Engineer: The target is a glyoxalase/fosfomycin resistance/dioxygenase domain-containing protein from Alphaproteobacteria: MQPIPYIFFNGTCGEAFRFYADVFGAPAPEFMTAKDMPEESRAYMKGVPDHAVMHVGLQVGSGWIYGSDSFGEDTAGMAGCNVHVSFPTVDEAHKAFAAISEGGEVRMPIGPTFWAPAFGACSDKYGVRWMIAADPQEQA

The starting binder is a nanobody: EVQLVESGGGLVQAGGSLRLSCAASGSSFRLASLGWYRQAPGKQRVVVASIGSNGDTDYSNSVKGRFTISRDNAKNTVYLQMNSLKPEDTAVYYCWLFGNIFSLYWGQGTQVTVSS

The two are predicted to dock like this:
Amino acid sequence: MQPIPYIFFNGTCGEAFRFYADVFGAPAPEFMTAKDMPEESRAYMKGVPDHAVMHVGLQVGSGWIYGSDSFGEDTAGMAGCNVHVSFPTVDEAHKAFAAISEGGEVRMPIGPTFWAPAFGACSDKYGVRWMIAADPQEQA
Amino acid sequence: EVQLVESGGGLVQAGGSLRLSCAASGSSFRLASLGWYRQAPGKQRVVVASIGSNGDTDYSNSVKGRFTISRDNAKNTVYLQMNSLKPEDTAVYYCWLFGNIFSLYWGQGTQVTVSS
Repeated sequence: MQPIPYIFFNGTCGEAFRFYADVFGAPAPEFMTAKDMPEESRAYMKGVPDHAVMHVGLQVGSGWIYGSDSFGEDTAGMAGCNVHVSFPTVDEAHKAFAAISEGGEVRMPIGPTFWAPAFGACSDKYGVRWMIAADPQEQA
Repeated sequence: EVQLVESGGGLVQAGGSLRLSCAASGSSFRLASLGWYRQAPGKQRVVVASIGSNGDTDYSNSVKGRFTISRDNAKNTVYLQMNSLKPEDTAVYYCWLFGNIFSLYWGQGTQVTVSS
């Protein structure tokens, strides 16, 4: 079994997951939308746009992230939690970090640390917190 | 935590009126889909009215023309104005708030009894 982050958005889930697919080079996500819901469920969903995301999964490397849109709950942003992704190379990590942090807030600029040849932390423009790293390199 | 508190129920004669209120806390009320359902003893719940964040409404056929749902986002409150009440309207009325596909919130309900 493998834990999967489940992330809520306030109407921006579809946009966010398309963006993540581009950043991580992932297969196009498949969305379950409000329009797809059975009529019994839709009775509680007046005013929810047809394109609002009820569920989406994105394959990131060998793992997954999930998400959906949430209404009526204050999703005060991600706190005390980050999604950690490690790339095979430093160049890939830098490219992904530059892309994912665009329009967001850099918390730790990506660069070498004592535990990783590249490591950076940010919040993206949708409020999701990321840690982007490069895999350790075997010393020659 | 989302909390919903219904009020305004009671005993009323057939043909009378009541106004139900539902105060919400712990929610992004302005964005929420809201509504009322009712449940009579031994029966399945029935959604009677709903209102979207854009103000659009839907009603069940049994209450259309008699009931009016409204929302006041400044007060985090949804209302149900019930006119021309019939004995068939006797039930516990619950407001609900749609959070997401995993969560639908409702309160403890308010009793409406319509005597003939």

Numbering each chain sequentially, how does it sit?

Analyst: Every structure and outcome here is computed, not measured. CDR3 supplies most of the interface. Its Phe98 lies against target Tyr44, Met45, Val48 and Phe71, while its Asn100, Ile101 and Phe102 cover target Tyr6, Phe8, Met54 and Ser70. CDR1 reaches the target loops around Lys46 and Gly72, and CDR2's Asp58 forms a salt bridge with that lysine.

Engineer: What does the first step, Phe29Ile/Gly99Lys, do?

Analyst: It is computed to be favorable and becomes the running best. In CDR3, Lys99 keeps glycine's backbone hydrogen bond to target Phe71 but loses the one to Ser70. CDR1 position 29 has no lasting contact either way. These contacts do not readily explain the gain.

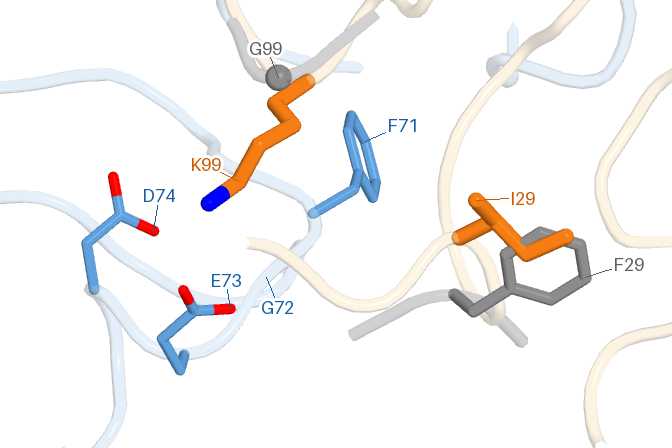
Gly99Lys and Phe29Ile are shown with target Phe71 through Asp74, with old side chains gray, new ones orange and target residues blue. Dashes in these pictures mark polar contacts in a single prediction; only those that persist from model to model count as bonds in the text.

Engineer: And Ala32Leu/Thr57Trp?

Analyst: The design is more likely to bind, by the model, so both edits carry forward. Ala32 only grazes target Phe71, whereas leucine rests against Phe71 and Gly72, plausibly filling spare room. Nearby, binder Arg30 gains a salt bridge with target Glu73. CDR2 position 57 still just brushes target Lys46.

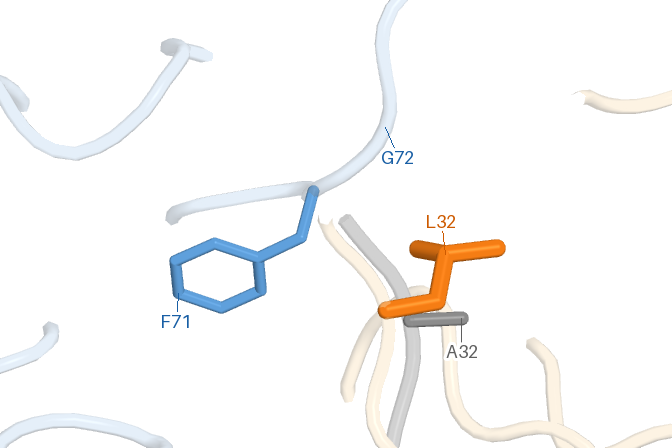
Ala32Leu is shown beside target Phe71 and Gly72.

Engineer: How about Leu31Ser/Gly52Met?

Analyst: That is computed to be strongly unfavorable and is dropped. Serine gives up leucine's packing against target Gly72 and Glu73, while Met52 in CDR2 gains contact with target Gly47. Binder Phe98 also leaves target Tyr44. Either edit could be responsible.

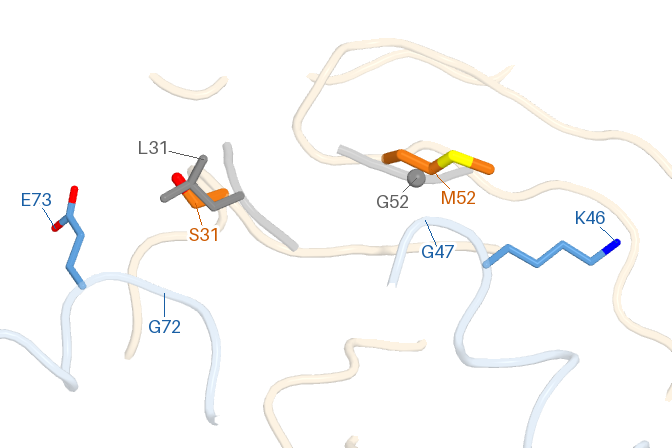
Leu31Ser and Gly52Met appear with target Lys46, Gly47, Gly72 and Glu73.

Engineer: What comes of Leu32Ser/Lys99Gly/Asn100Asp?

Analyst: By the model, binding is far less likely, and no reliable pose emerges. In the running best, which stays, Leu32 covers target Phe71, Lys99 now pairs with target Asp74, and Asn100 hydrogen-bonds to target Ser70. Trading positive charge for negative beside an acidic loop may contribute.

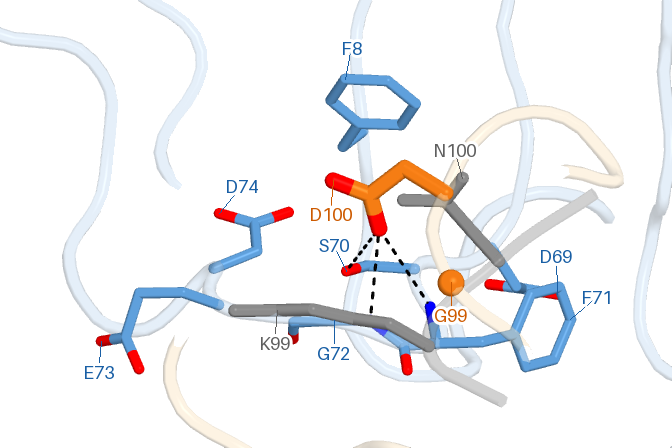
Asn100Asp and Lys99Gly are drawn with target Phe8, Ser70 and Asp74.

Engineer: And Gly26Ala/Leu31Arg/Leu32Phe?

Analyst: This CDR1 trio is computed to be favorable and gives the new running best. Arg31 hydrogen-bonds to the backbone of target Asn10, Phe71 and Gly72, a role suited to its long side chain rich in donors. Phe32 keeps leucine's partners, and Ala26 makes no stable contact. Arginine is a plausible contributor, but its effect is not isolated.

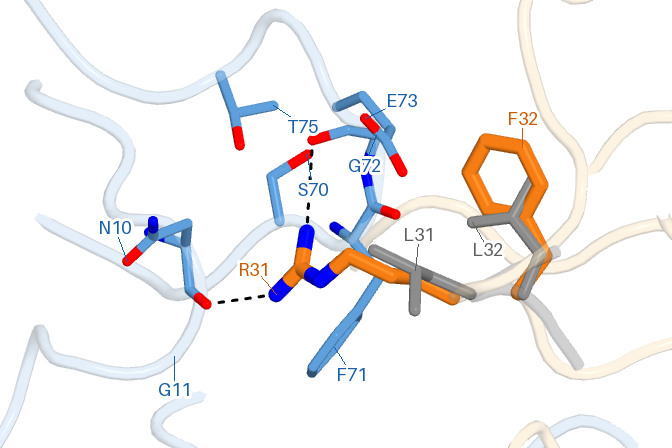
Leu31Arg and Leu32Phe appear with target Asn10, Phe71 and Gly72.

Engineer: What does Ser33Asn/Gly52His do?

Analyst: It makes binding much less likely, by the model, and is discarded. Ser33 touches target Met45 and hydrogen-bonds to the Lys46 backbone, but the longer asparagine bonds to the target's Tyr44 backbone instead. His52 presses against target Lys46 and Gly47. Added bulk may shift the nanobody, since its Arg31 also loses contacts.

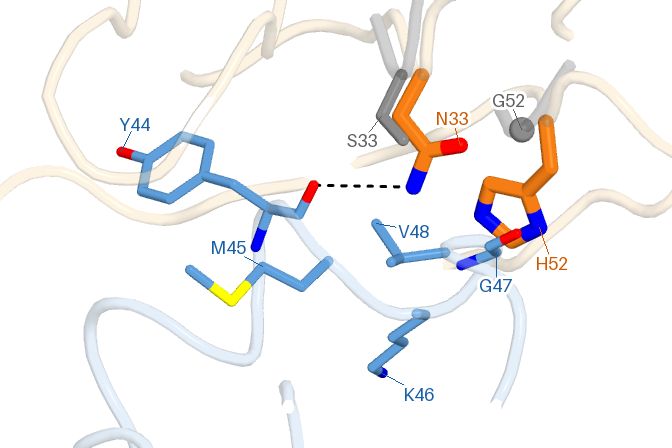
Ser33Asn and Gly52His are shown along target Tyr44 through Val48.

Engineer: How does Phe32Ser/Lys99Gly fare?

Analyst: It is computed to be unfavorable, so the running best stands. Both small residues hydrogen-bond to the target backbone, but the ring's packing against target Phe71 and the lysine's salt bridge to target Asp74 disappear. Backbone bonds apparently do not make up the difference.

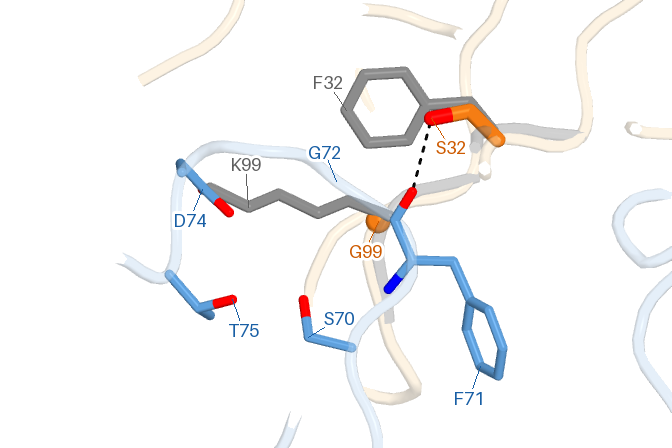
Lys99Gly and Phe32Ser appear with target Phe71, Gly72 and Asp74.

Engineer: And Arg31Tyr/Ser33Leu?

Analyst: This design is far less likely to bind, by the model, and is set aside. Its placement is too uncertain to assign contacts. Tyrosine probably cannot reproduce arginine's bonds to the target backbone, and leucine lacks serine's hydroxyl for bonding to target Lys46.

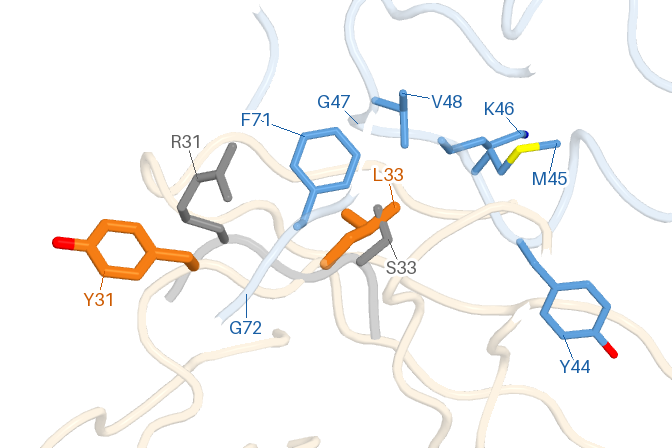
Arg31Tyr and Ser33Leu are drawn with target Met45, Lys46, Phe71 and Gly72.

Engineer: What about Arg31Gly/Phe98Ile?

Analyst: The pair is computed to be highly unfavorable and is not kept. Glycine retains only a backbone bond to target Gly72. Ile98 meets target Tyr44 and Phe71 but misses Met45 and Val48, which phenylalanine reaches. Both losses may matter.

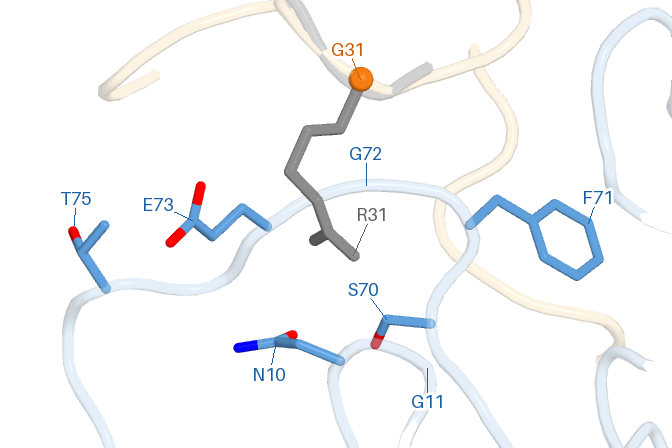
Arg31Gly is shown with target Asn10, Phe71 and Gly72.

Engineer: What happens with Ser50Asn/Leu104Gly?

Analyst: Binding becomes much less likely, by the model, with no dependable pose, and neither edit stays. Glycine removes the CDR3 side chain lying against target Tyr44. In CDR2, Ser50 only skims target Ala43 and Lys46, where asparagine might be crowded.

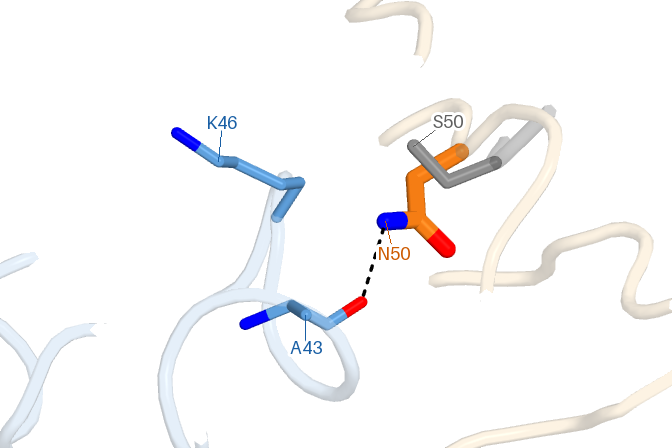
Ser50Asn appears beside target Ala43 and Lys46.

Engineer: And Ser33Ala/Phe98Tyr?

Analyst: It is computed to be strongly unfavorable and is dropped. Alanine still touches target Met45 but loses the hydrogen bond to the Lys46 backbone. Tyr98 keeps phenylalanine's partners, though its hydroxyl may sit poorly among these nonpolar side chains. Binder Lys99 also loses its salt bridge.

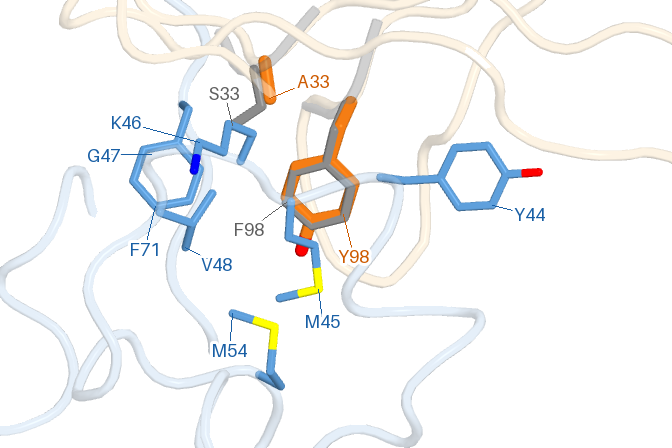
Phe98Tyr and Ser33Ala are shown with target Met45, Lys46, Val48 and Phe71.

Engineer: How does Phe32Leu/Trp57Thr compare?

Analyst: It is about as likely to bind, by the model, and the running best is unchanged. Leucine still covers target Phe71, though not Gly72, and position 57 remains marginal to target Lys46. This suggests that neither aromatic side chain is essential.

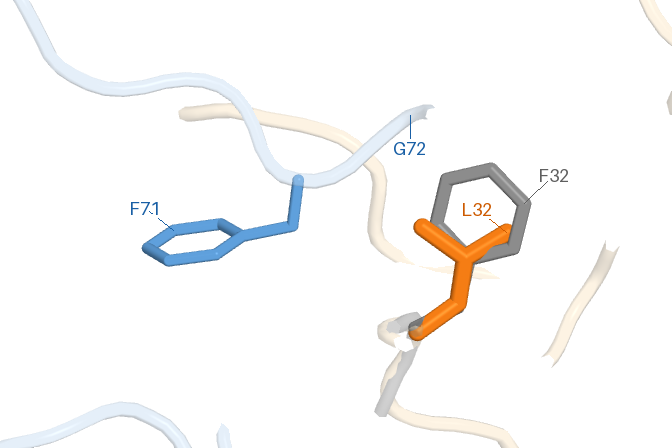
Phe32Leu is drawn beside target Phe71 and Gly72.

Engineer: What of Asp56Asn/Phe102Tyr?

Analyst: That step is computed to be unfavorable and is not retained. Tyr102 meets target Tyr6 and Phe8 as phenylalanine does, and CDR2 position 56 hardly reaches target Lys46 either way. Removing charge or adding a hydroxyl could carry a cost, and binder Arg31 and Lys99 each lose a polar contact.

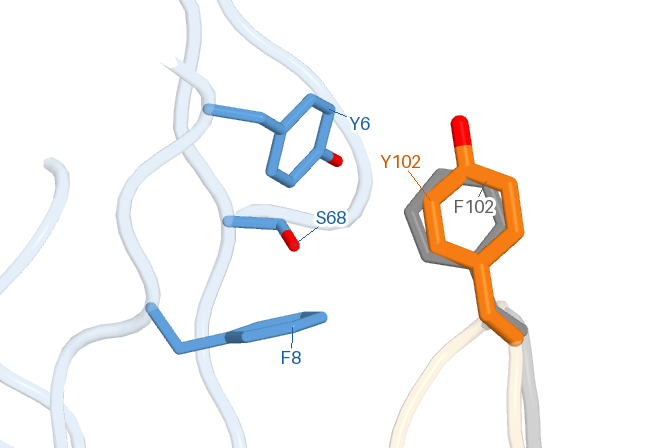
Phe102Tyr appears with target Tyr6, Phe8 and Ser68.

Engineer: And Arg31Leu/Asn100Arg?

Analyst: By the model, this one is far less likely to bind, so it is discarded. Leu31 rests against target Gly72 and Glu73 without arginine's hydrogen bonds. Arg100 preserves asparagine's contacts, but binder Phe102 parts from target Phe8, perhaps displaced by the longer side chain.

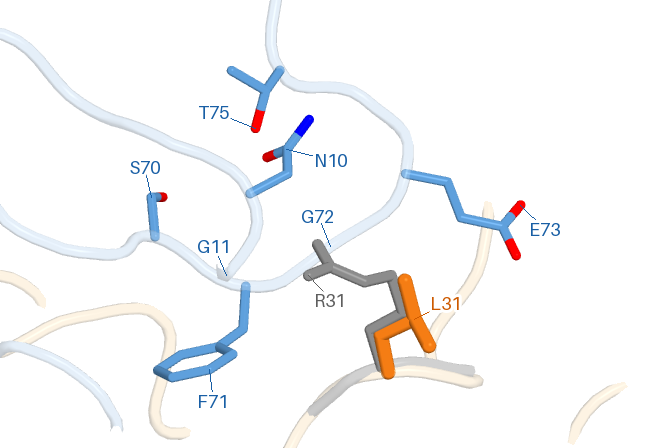
Arg31Leu is shown with target Asn10, Phe71, Gly72 and Glu73.

Engineer: What does Ser28Ile/Phe32Tyr give?

Analyst: It is computed to be unfavorable, and neither edit carries forward. Position 28 still touches target Glu73, and position 32 still covers target Phe71 and Gly72. The contacts leave the decline unexplained.

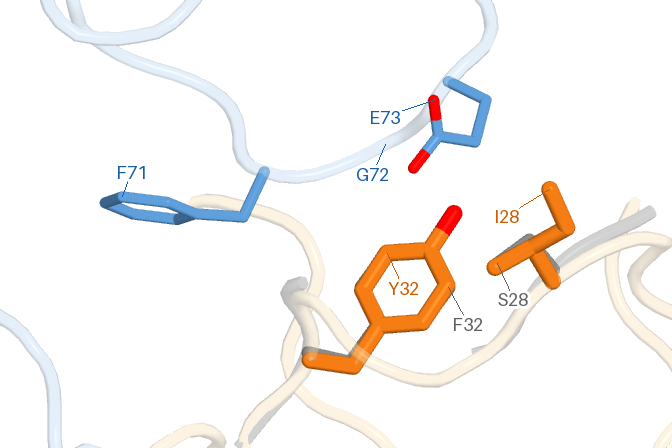
Phe32Tyr and Ser28Ile appear with target Phe71, Gly72 and Glu73.

Engineer: Which design is best overall?

Analyst: The one carrying Gly26Ala/Phe29Ile/Leu31Arg/Ala32Phe/Thr57Trp/Gly99Lys, which has a confidently predicted interface and is far more likely to bind than the start, by the model: EVQLVESGGGLVQAGGSLRLSCAASASSIRRFSLGWYRQAPGKQRVVVASIGSNGDWDYSNSVKGRFTISRDNAKNTVYLQMNSLKPEDTAVYYCWLFKNIFSLYWGQGTQVTVSS

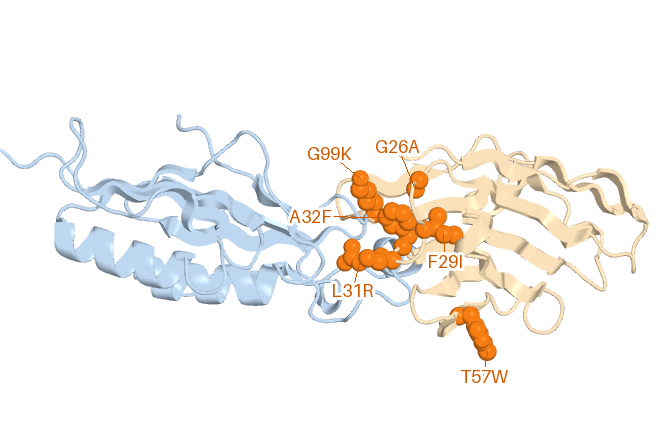
The whole final complex shows the target pale blue and the binder pale orange, with side chains that differ from the start as orange spheres.

Engineer: What does this target want from a binder?

Analyst: The edits come in groups, so individual preferences are inferences. Around the target's Phe71 loop, the predictions favor Arg31 for bonds to the backbone, nonpolar leucine or phenylalanine at 32, and positive Arg30 and Lys99 opposite target Glu73 and Asp74.

Along target Tyr44 through Val48, they favor small, hydrogen-bonding Ser33 and hydrophobic Phe98 and Leu104. Near target Phe8, they favor compact, polar Asn100 and aromatic Phe102. Binder position 57 seems tolerant.

They disfavor combinations that replace the binder's Arg31 or Ser33, enlarge Gly52, strip the side chains at 99 or 104, or put tyrosine in place of phenylalanine at 32, 98 or 102.